Substitutions in a nanobody designed against FliW

The surface this nanobody covers on FliW, a flagellar assembly protein from Ignavibacteriota, consists largely of loops, with some helix and strand, and mixes aromatic, aliphatic and charged side chains. All structures and binding outcomes here are computed, and none has been measured.

Target sequence: MKIQNKQFGEIEFEQNSVIKFDEGLLGFEELKQFLLITEKDGFFFWLTSIDQPEIIFPLFSIKLLNEELKPLESVEPFGIVKLDKEPQNITINLKAPVFIDQDNKIGYQKIVENEEYPVDYPLFTNN

Starting nanobody: QVQLQESGGGLVQAGGSLRLSCAASGRTSSIIIMGWFRQAPGKEREFVAAILWSSGNTNYADSVKGRFTISRDNAKNTVYLQMNSLKPEDTAVYYCAALSVSDDVRLELYWGQGTQVTVSS

The two are predicted to dock like this:
């Protein structure tokens, strides 16, 4: 199977690499099938829609923000990143993390009921 | 448009220490992460350590935790890798890497040419 977009060009994949989001993502509830692509940089993950391949969500592992966290299981929490050409304006959504279980090929997004986790947390600023 | 220059590699005995440096030049204001990767003969390039440029948060591969320390000097646009308790298994070419954001809001990864680290028994 193949998809194509401007960011990655042609991507060939097996059906067993497809990650299912039964409820989609907030604002994109109709998109239920994704590929999780890791580039050579090792820091960003790209949740890429199969049905609309130009729709790509940059993910950053919340564990990388706090390396003392350990995965309890095969489920890893990610924040959706809002990129900007100015690094100080790049933010990560800690309010609505995306959880991905790569072993079972399942993903979901949930709103965290914690006032310390904003939608637009500065990712690359001195705090 | 980011250029990276590594230095500090060499030959060292097991148990010894080395300090690598990587100076960034060019469009350095767009850098968001700097780090180190390594490649041993016949192996794929693997992650070693990284530092988030503005915050200073660090991340390490499990194989180097407790032995290697990444640090930065933002005024010099330079990242360092202090390598202690070196083992023969650490023998590799070490590559500096910088992740930057472009004017069209794309992530771009830049590499240095590499510096050889050889750990003898």
């Amino acid at each position: 199977m193949k998809i194509q977009n401007k960011q990655f060009g042609e991507i060939e994949f097996e059906q067993n690499s497809v990650i299912k989001f039964d409820e989609g993502l907030l604002g994109f509830e109709e998109l239920k099938q994704f590929l999780l692509i890791t580039e050579k940089d090792g820091f960003f993950f790209w949740l890429t829609s199969i049905d609309q391949p130009e729709i790509i969500f940059p993910l950053f592992s919340i564990k990388l923000l706090n390396e003392e966290l350990k995965p309890l299981e095969s489920v890893e929490p990610f924040g959706i990143v809002k990129l900007d050409k100015e690094p100080q304006n790049i933010t990560i959504n800690l309010k609505a993390p995306v959880f991905i279980d790569q072993d079972n090929k399942i993903g979901y997004q949930k709103i965290v009921e914690n006032e310390e986790y904003p939608v637009d947390y500065p990712l690359f600023t001195n705090n | 448009q980011v250029q990276l220059q590594e230095s500090g590699g060499g030959l060292v005995q097991a148990g010894g220490s080395l300090r690598l440096s990587c100076a960034a030049s060019g469009r350095t204001s767009s850098i968001i992460i700097m780090g180190w990767f390594r490649q041993a003969p016949g192996k794929e390039r693997e992650f070693v350590a990284a530092i988030l440029w503005s915050s200073g948060n660090t991340n390490y591969a499990d194989s180097v935790k407790g032995r290697f320390t990444i640090s930065r000097d933002n005024a010099k646009n330079t990242v360092y890798l202090q390598m202690n308790s070196l083992k023969p298994e650490d023998t590799a070419v070490y590559y500096c890497a910088a992740l930057s954001v472009s004017d069209d809001v794309r992530l771009e990864l830049y590499w240095g040419q590499g510096t050889q680290v050889t750990v003898s028994s």

Numbering is sequential along each chain, not by an antibody scheme. Each mutant is made from, and compared with, the incumbent, the best design up to that point.

S55Y is predicted to have no effect on binding. In CDR2, Ser55 only grazes target Thr125 and Asn126, whereas tyrosine lies against Leu65, Leu123 and Thr125 and hydrogen-bonds to the Pro122 backbone. The loss of contact between binder Ile32 and target Pro87 may offset these additions. The starting design remains the incumbent.

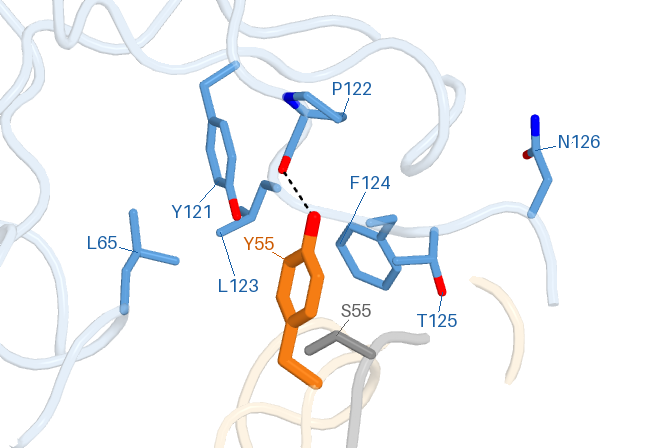
S55Y near target Leu65 and Pro122 to Asn126, with the old side chain gray, the new one orange and target residues blue. Throughout, dashed lines are the polar contacts of just the one model drawn; some don't hold up in repeat predictions, and the text doesn't count them.

S30N+I32L+S54Q appears to improve modelled binding. In CDR1, Leu32 keeps isoleucine's contacts with target Pro87 and Phe124 and also reaches Ile90, while Asn30 stays peripheral. In CDR2, Gln54 rests on target Thr125 but loses serine's hydrogen bond to the Phe124 backbone. Fuller hydrophobic packing by Leu32 is a plausible cause, though no substitution is isolated. All three are carried forward.

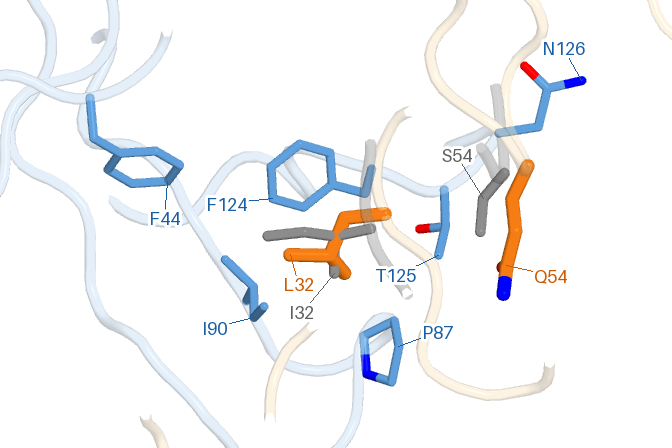
I32L and S54Q with target Pro87, Ile90, Phe124 and Thr125.

Predicted affinity after N30S+L32I+I33P stands far below that of the incumbent, and no reliable complex is obtained. Two substitutions merely restore starting residues, so suspicion falls on proline. It replaces CDR1 Ile33, which sits against target Phe43, Phe60 and Phe124, and it may both remove that packing and distort the backbone. The mutant is discarded.

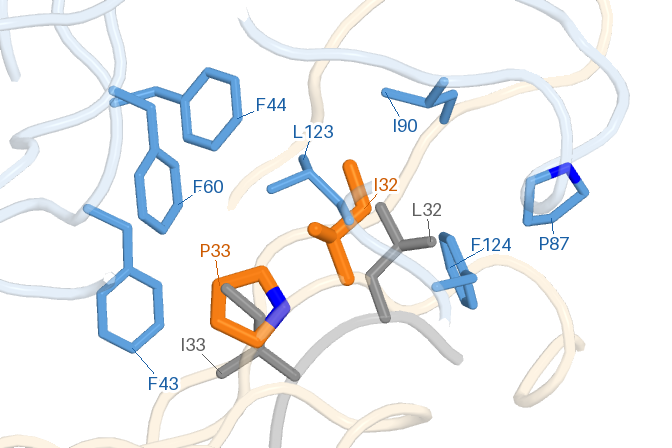
L32I and I33P with target Phe43, Phe60, Pro87 and Phe124.

The computed outcome of S29M+T58H+V101D is a large loss of binding, again without a dependable pose. Binder Ser29 and Thr58 scarcely meet the target, whereas Val101 in CDR3 lies against target Lys85. Aspartate might pair with that lysine, but it also brings charge near the target's acidic Asp84 and Glu86 and nonpolar Ile90. That mismatch is one possible cause among three changes, none of which is kept.

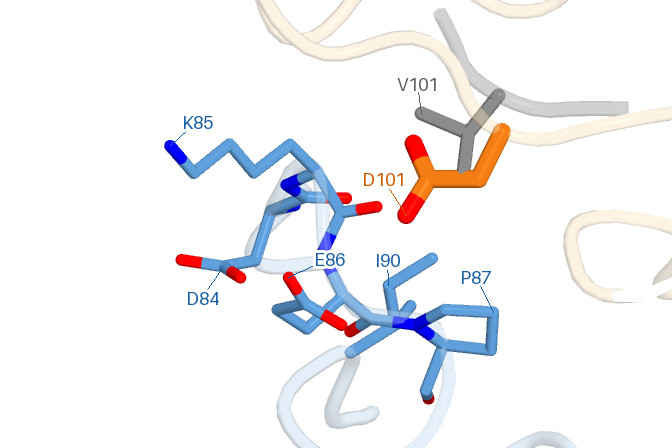
V101D, laid onto the earlier design's pose, with target Asp84, Lys85, Glu86 and Ile90.

N30L weakens predicted binding. In CDR1, Asn30 only brushes target Lys85 and Pro87, and leucine makes firmer contact with Pro87. The contacts do not explain the loss, and Asn30 stays.

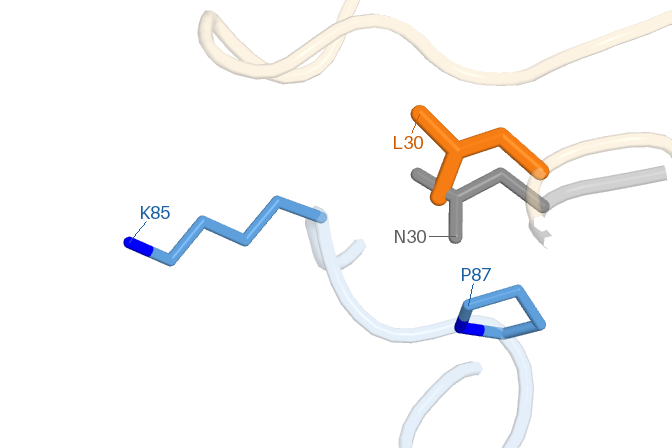
N30L beside target Lys85 and Pro87.

L99G appears to improve binding in the model. Leu99 in CDR3 presses on target Phe44, while glycine hardly reaches Phe43 or Phe44. Binder Ile33 now meets Phe44 and leaves Phe124, and framework Phe37 meets target Gly42. Removing the side chain may let the nanobody settle more favorably around the target's aromatic loop, even though binder Glu44 approaches the like charge of target Asp41. This mutant becomes the incumbent.

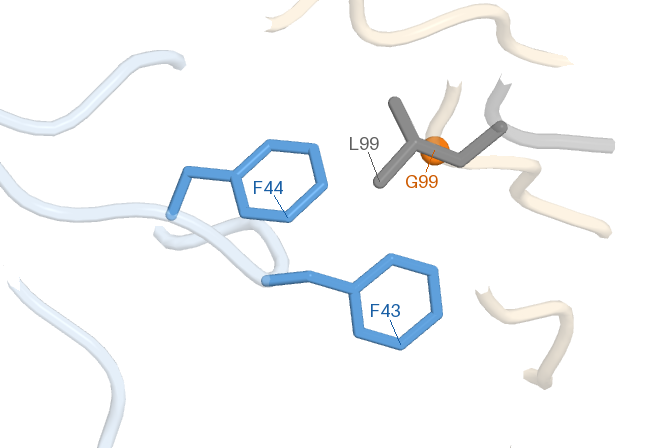
L99G beside target Phe43 and Phe44.

Computed affinity after S55K+G99Q+L107D falls below that of the incumbent. Lys55 trades serine's backbone hydrogen bond with target Phe124 for one to the Pro122 backbone, and Gln99 refills the space beside target Phe43 and Phe44. In CDR3, Leu107 lies against target Phe44, Trp46 and Leu83, but aspartate finds no stable partner. Lost hydrophobic packing and renewed bulk at position 99 could both contribute. The incumbent stands.

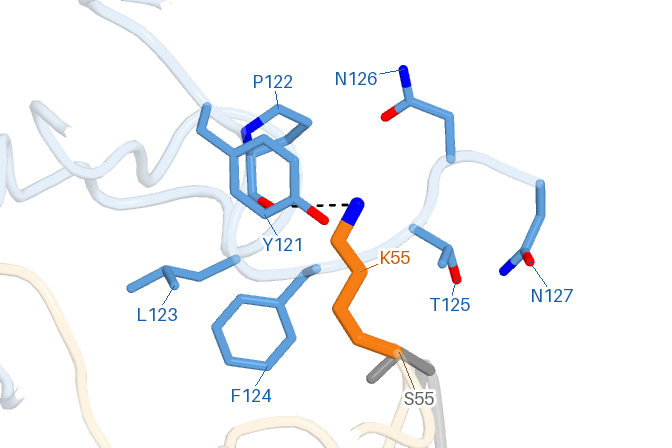
S55K with target Pro122, Leu123, Phe124 and Thr125.

The predicted outcome of S55Q+N57W+D103Y is a loss of binding. In CDR2, Gln55 hydrogen-bonds to target Tyr121 and the Pro122 backbone, and Trp57 replaces a marginal asparagine to reach target Leu64, Ile92, Leu94 and Tyr121. Tyr103, like aspartate, only skims target Lys85. The pose shifts, however, separating binder Leu32 from target Pro87 and binder Phe47 from target Leu64. The added bulk may displace the nanobody, and the substitutions are dropped.

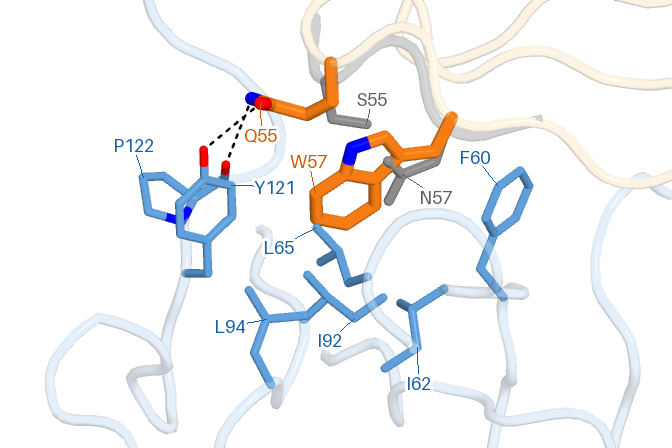
N57W and S55Q, with the old binder laid onto the new pose, near target Leu65, Ile92, Leu94, Tyr121 and Pro122.

E108Q has no effect on predicted binding and is not retained. Either residue at this CDR3 position makes only glancing contact with target Phe44, so the charge seems to matter little.

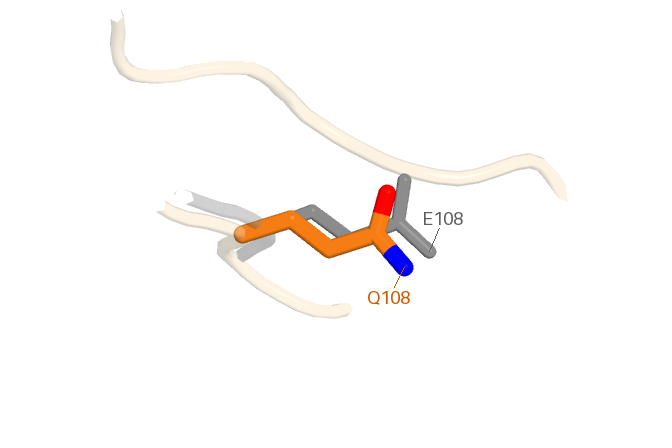
E108Q, with no target residue close enough to be drawn.

D103E appears to leave modelled binding unchanged. The longer acidic side chain in CDR3 still only skims target Lys85, with no sign of a salt bridge. Asp103 stays.

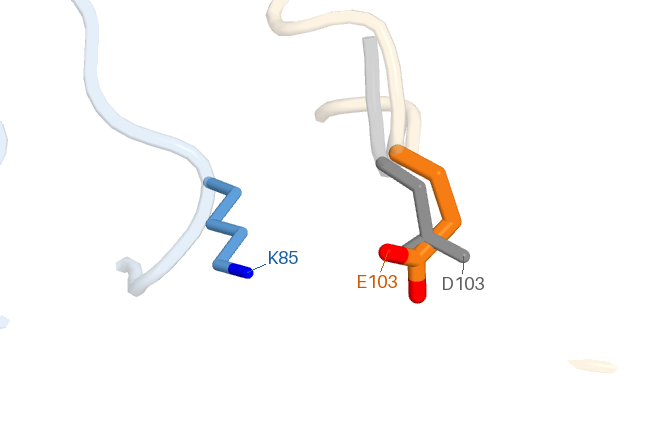
D103E near target Lys85.

Predicted affinity after L32D+S55L stands far below that of the incumbent, with no credible pose. Aspartate puts a charge where CDR1 Leu32 lies among the target's nonpolar Pro87, Ile90 and Phe124. Ser55 bonds to target Phe124 through its backbone, and mutants with tyrosine, lysine or glutamine there all still dock. L32D is therefore the likelier cause, though it is not tested alone. Neither change is kept.

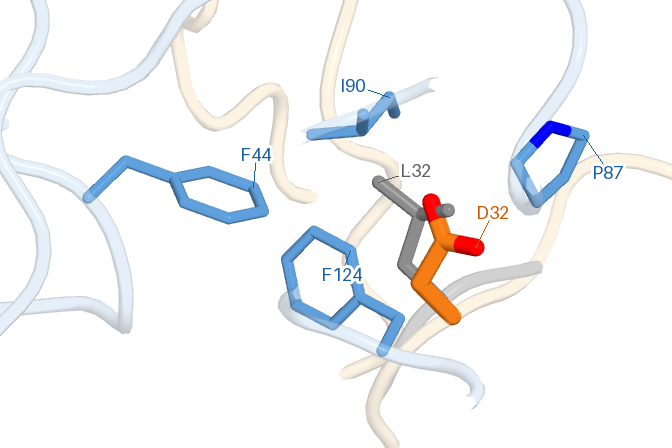
L32D, laid onto the earlier design's pose, with target Phe44, Pro87, Ile90 and Phe124.

The computed outcome of V105I is no real change in binding. Both branched side chains lie along target Leu83, Asp84 and Lys85, and the extra carbon finds no new partner. CDR3 keeps Val105.

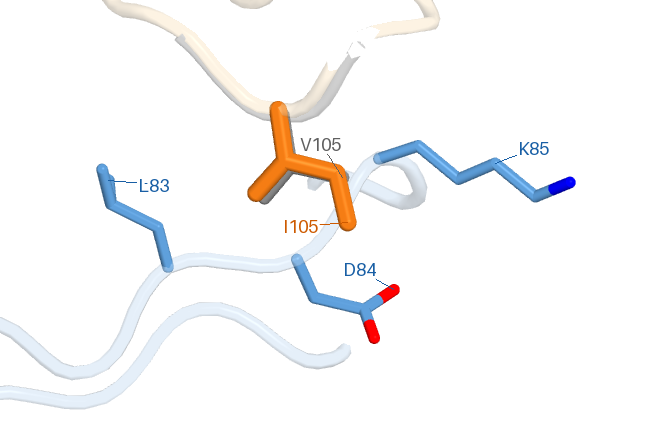
V105I against target Leu83, Asp84 and Lys85.

Q54S+G99L+V105I weakens predicted binding. Ser54 hydrogen-bonds to the target Phe124 backbone, and Ile105 keeps valine's partners. Leu99 presses on target Phe43 and Phe44, while binder Ile33 loses Phe44 and binder Phe37 loses Gly42, reversing contacts gained with glycine. Since V105I alone is neutral and L99G alone is favorable, the returning leucine is the likeliest cause, although Ser54 may contribute. The incumbent is unchanged.

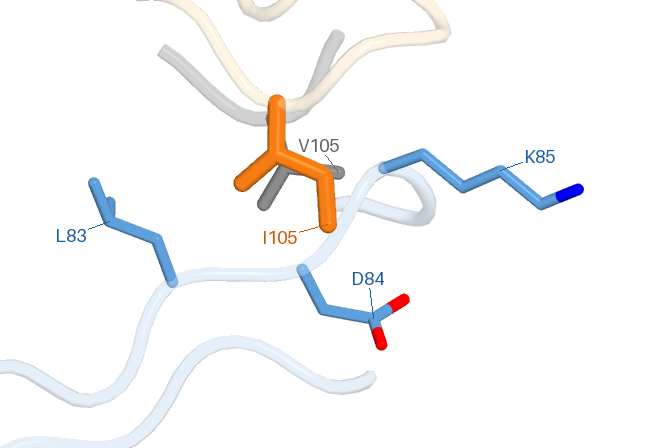
V105I, from Q54S+G99L+V105I, with target Leu83, Asp84 and Lys85.

N30L, now made alongside Gly99, appears to improve modelled binding. Where asparagine is peripheral, leucine reaches target Phe124 as well as Pro87. Binder Leu32 moves from target Pro87 and Ile90 to Phe44 and Leu123, and binder Leu52 gains target Phe60. The earlier, unfavorable N30L mutant differs only in having Leu99, which suggests that glycine allows CDR1 to repack against the aromatic surface. Leu30 is carried forward.

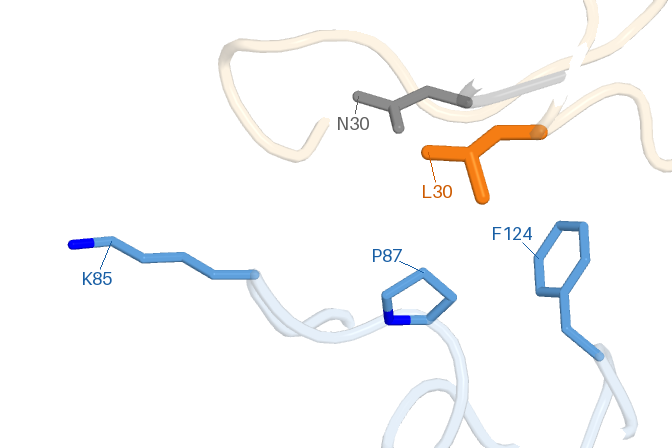
N30L with target Lys85, Pro87 and Phe124.

Computed affinity after L52I+L109E rises above that of the incumbent. In CDR2, Ile52 keeps leucine's partners, target Phe60, Leu64 and Leu65. In CDR3, Leu109 rests on target Gly42 and Phe43, whereas glutamate lies against Gly42 and Phe44 and hydrogen-bonds to the backbone of Phe43 and Phe44. Framework Arg45 also gains a hydrogen bond to the target Lys40 backbone. A carboxylate suits exposed backbone amides and may explain the gain, but the two substitutions are not separated. Both are kept.

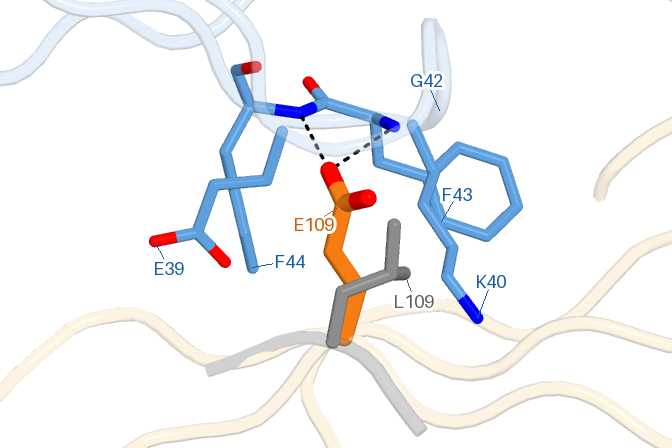
L109E with target Lys40, Gly42, Phe43 and Phe44.

This mutant is the best design overall, differing from the start by S30L+I32L+L52I+S54Q+L99G+L109E. Its interface is confidently modelled, and it is predicted to bind far better than the starting nanobody.

Final nanobody: QVQLQESGGGLVQAGGSLRLSCAASGRTSLILIMGWFRQAPGKEREFVAAIIWQSGNTNYADSVKGRFTISRDNAKNTVYLQMNSLKPEDTAVYYCAAGSVSDDVRLEEYWGQGTQVTVSS

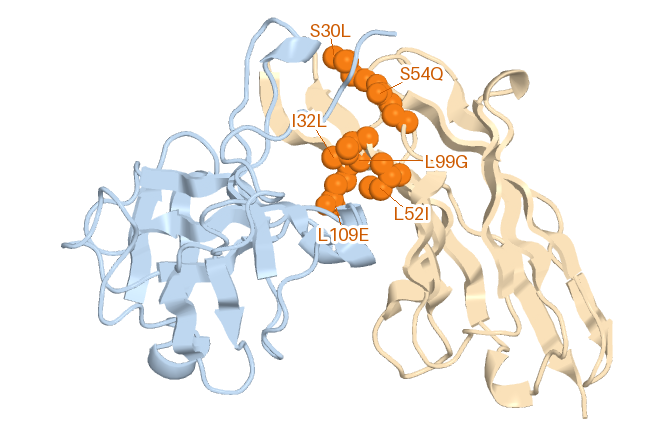
The whole final complex, with the target pale blue, the binder pale orange and side chains that differ from the start as orange spheres.

The predictions favor aliphatic side chains over the nonpolar patch formed by target Phe43, Phe44, Phe60, Leu64, Leu65, Leu83 and Phe124. Binder Leu32, Ile33, Ile52, Val101 and Leu107 supply most of this packing, with valine or isoleucine serving equally at position 105. Glycine is preferred at binder position 99, and leucine at position 30 helps only in its company. Polar groups fit where they can meet target backbone: binder Glu109 at Phe43 and Phe44, Gln54 at Thr125, Asn57 at Leu65, and Asn59 at Lys63 and Leu64. Conservative changes at binder positions 103 and 108 make little difference. The predictions argue against aspartate at binder positions 32, 101 and 107, proline at 33 and tryptophan at 57, although each of these is seen only in combination with other substitutions.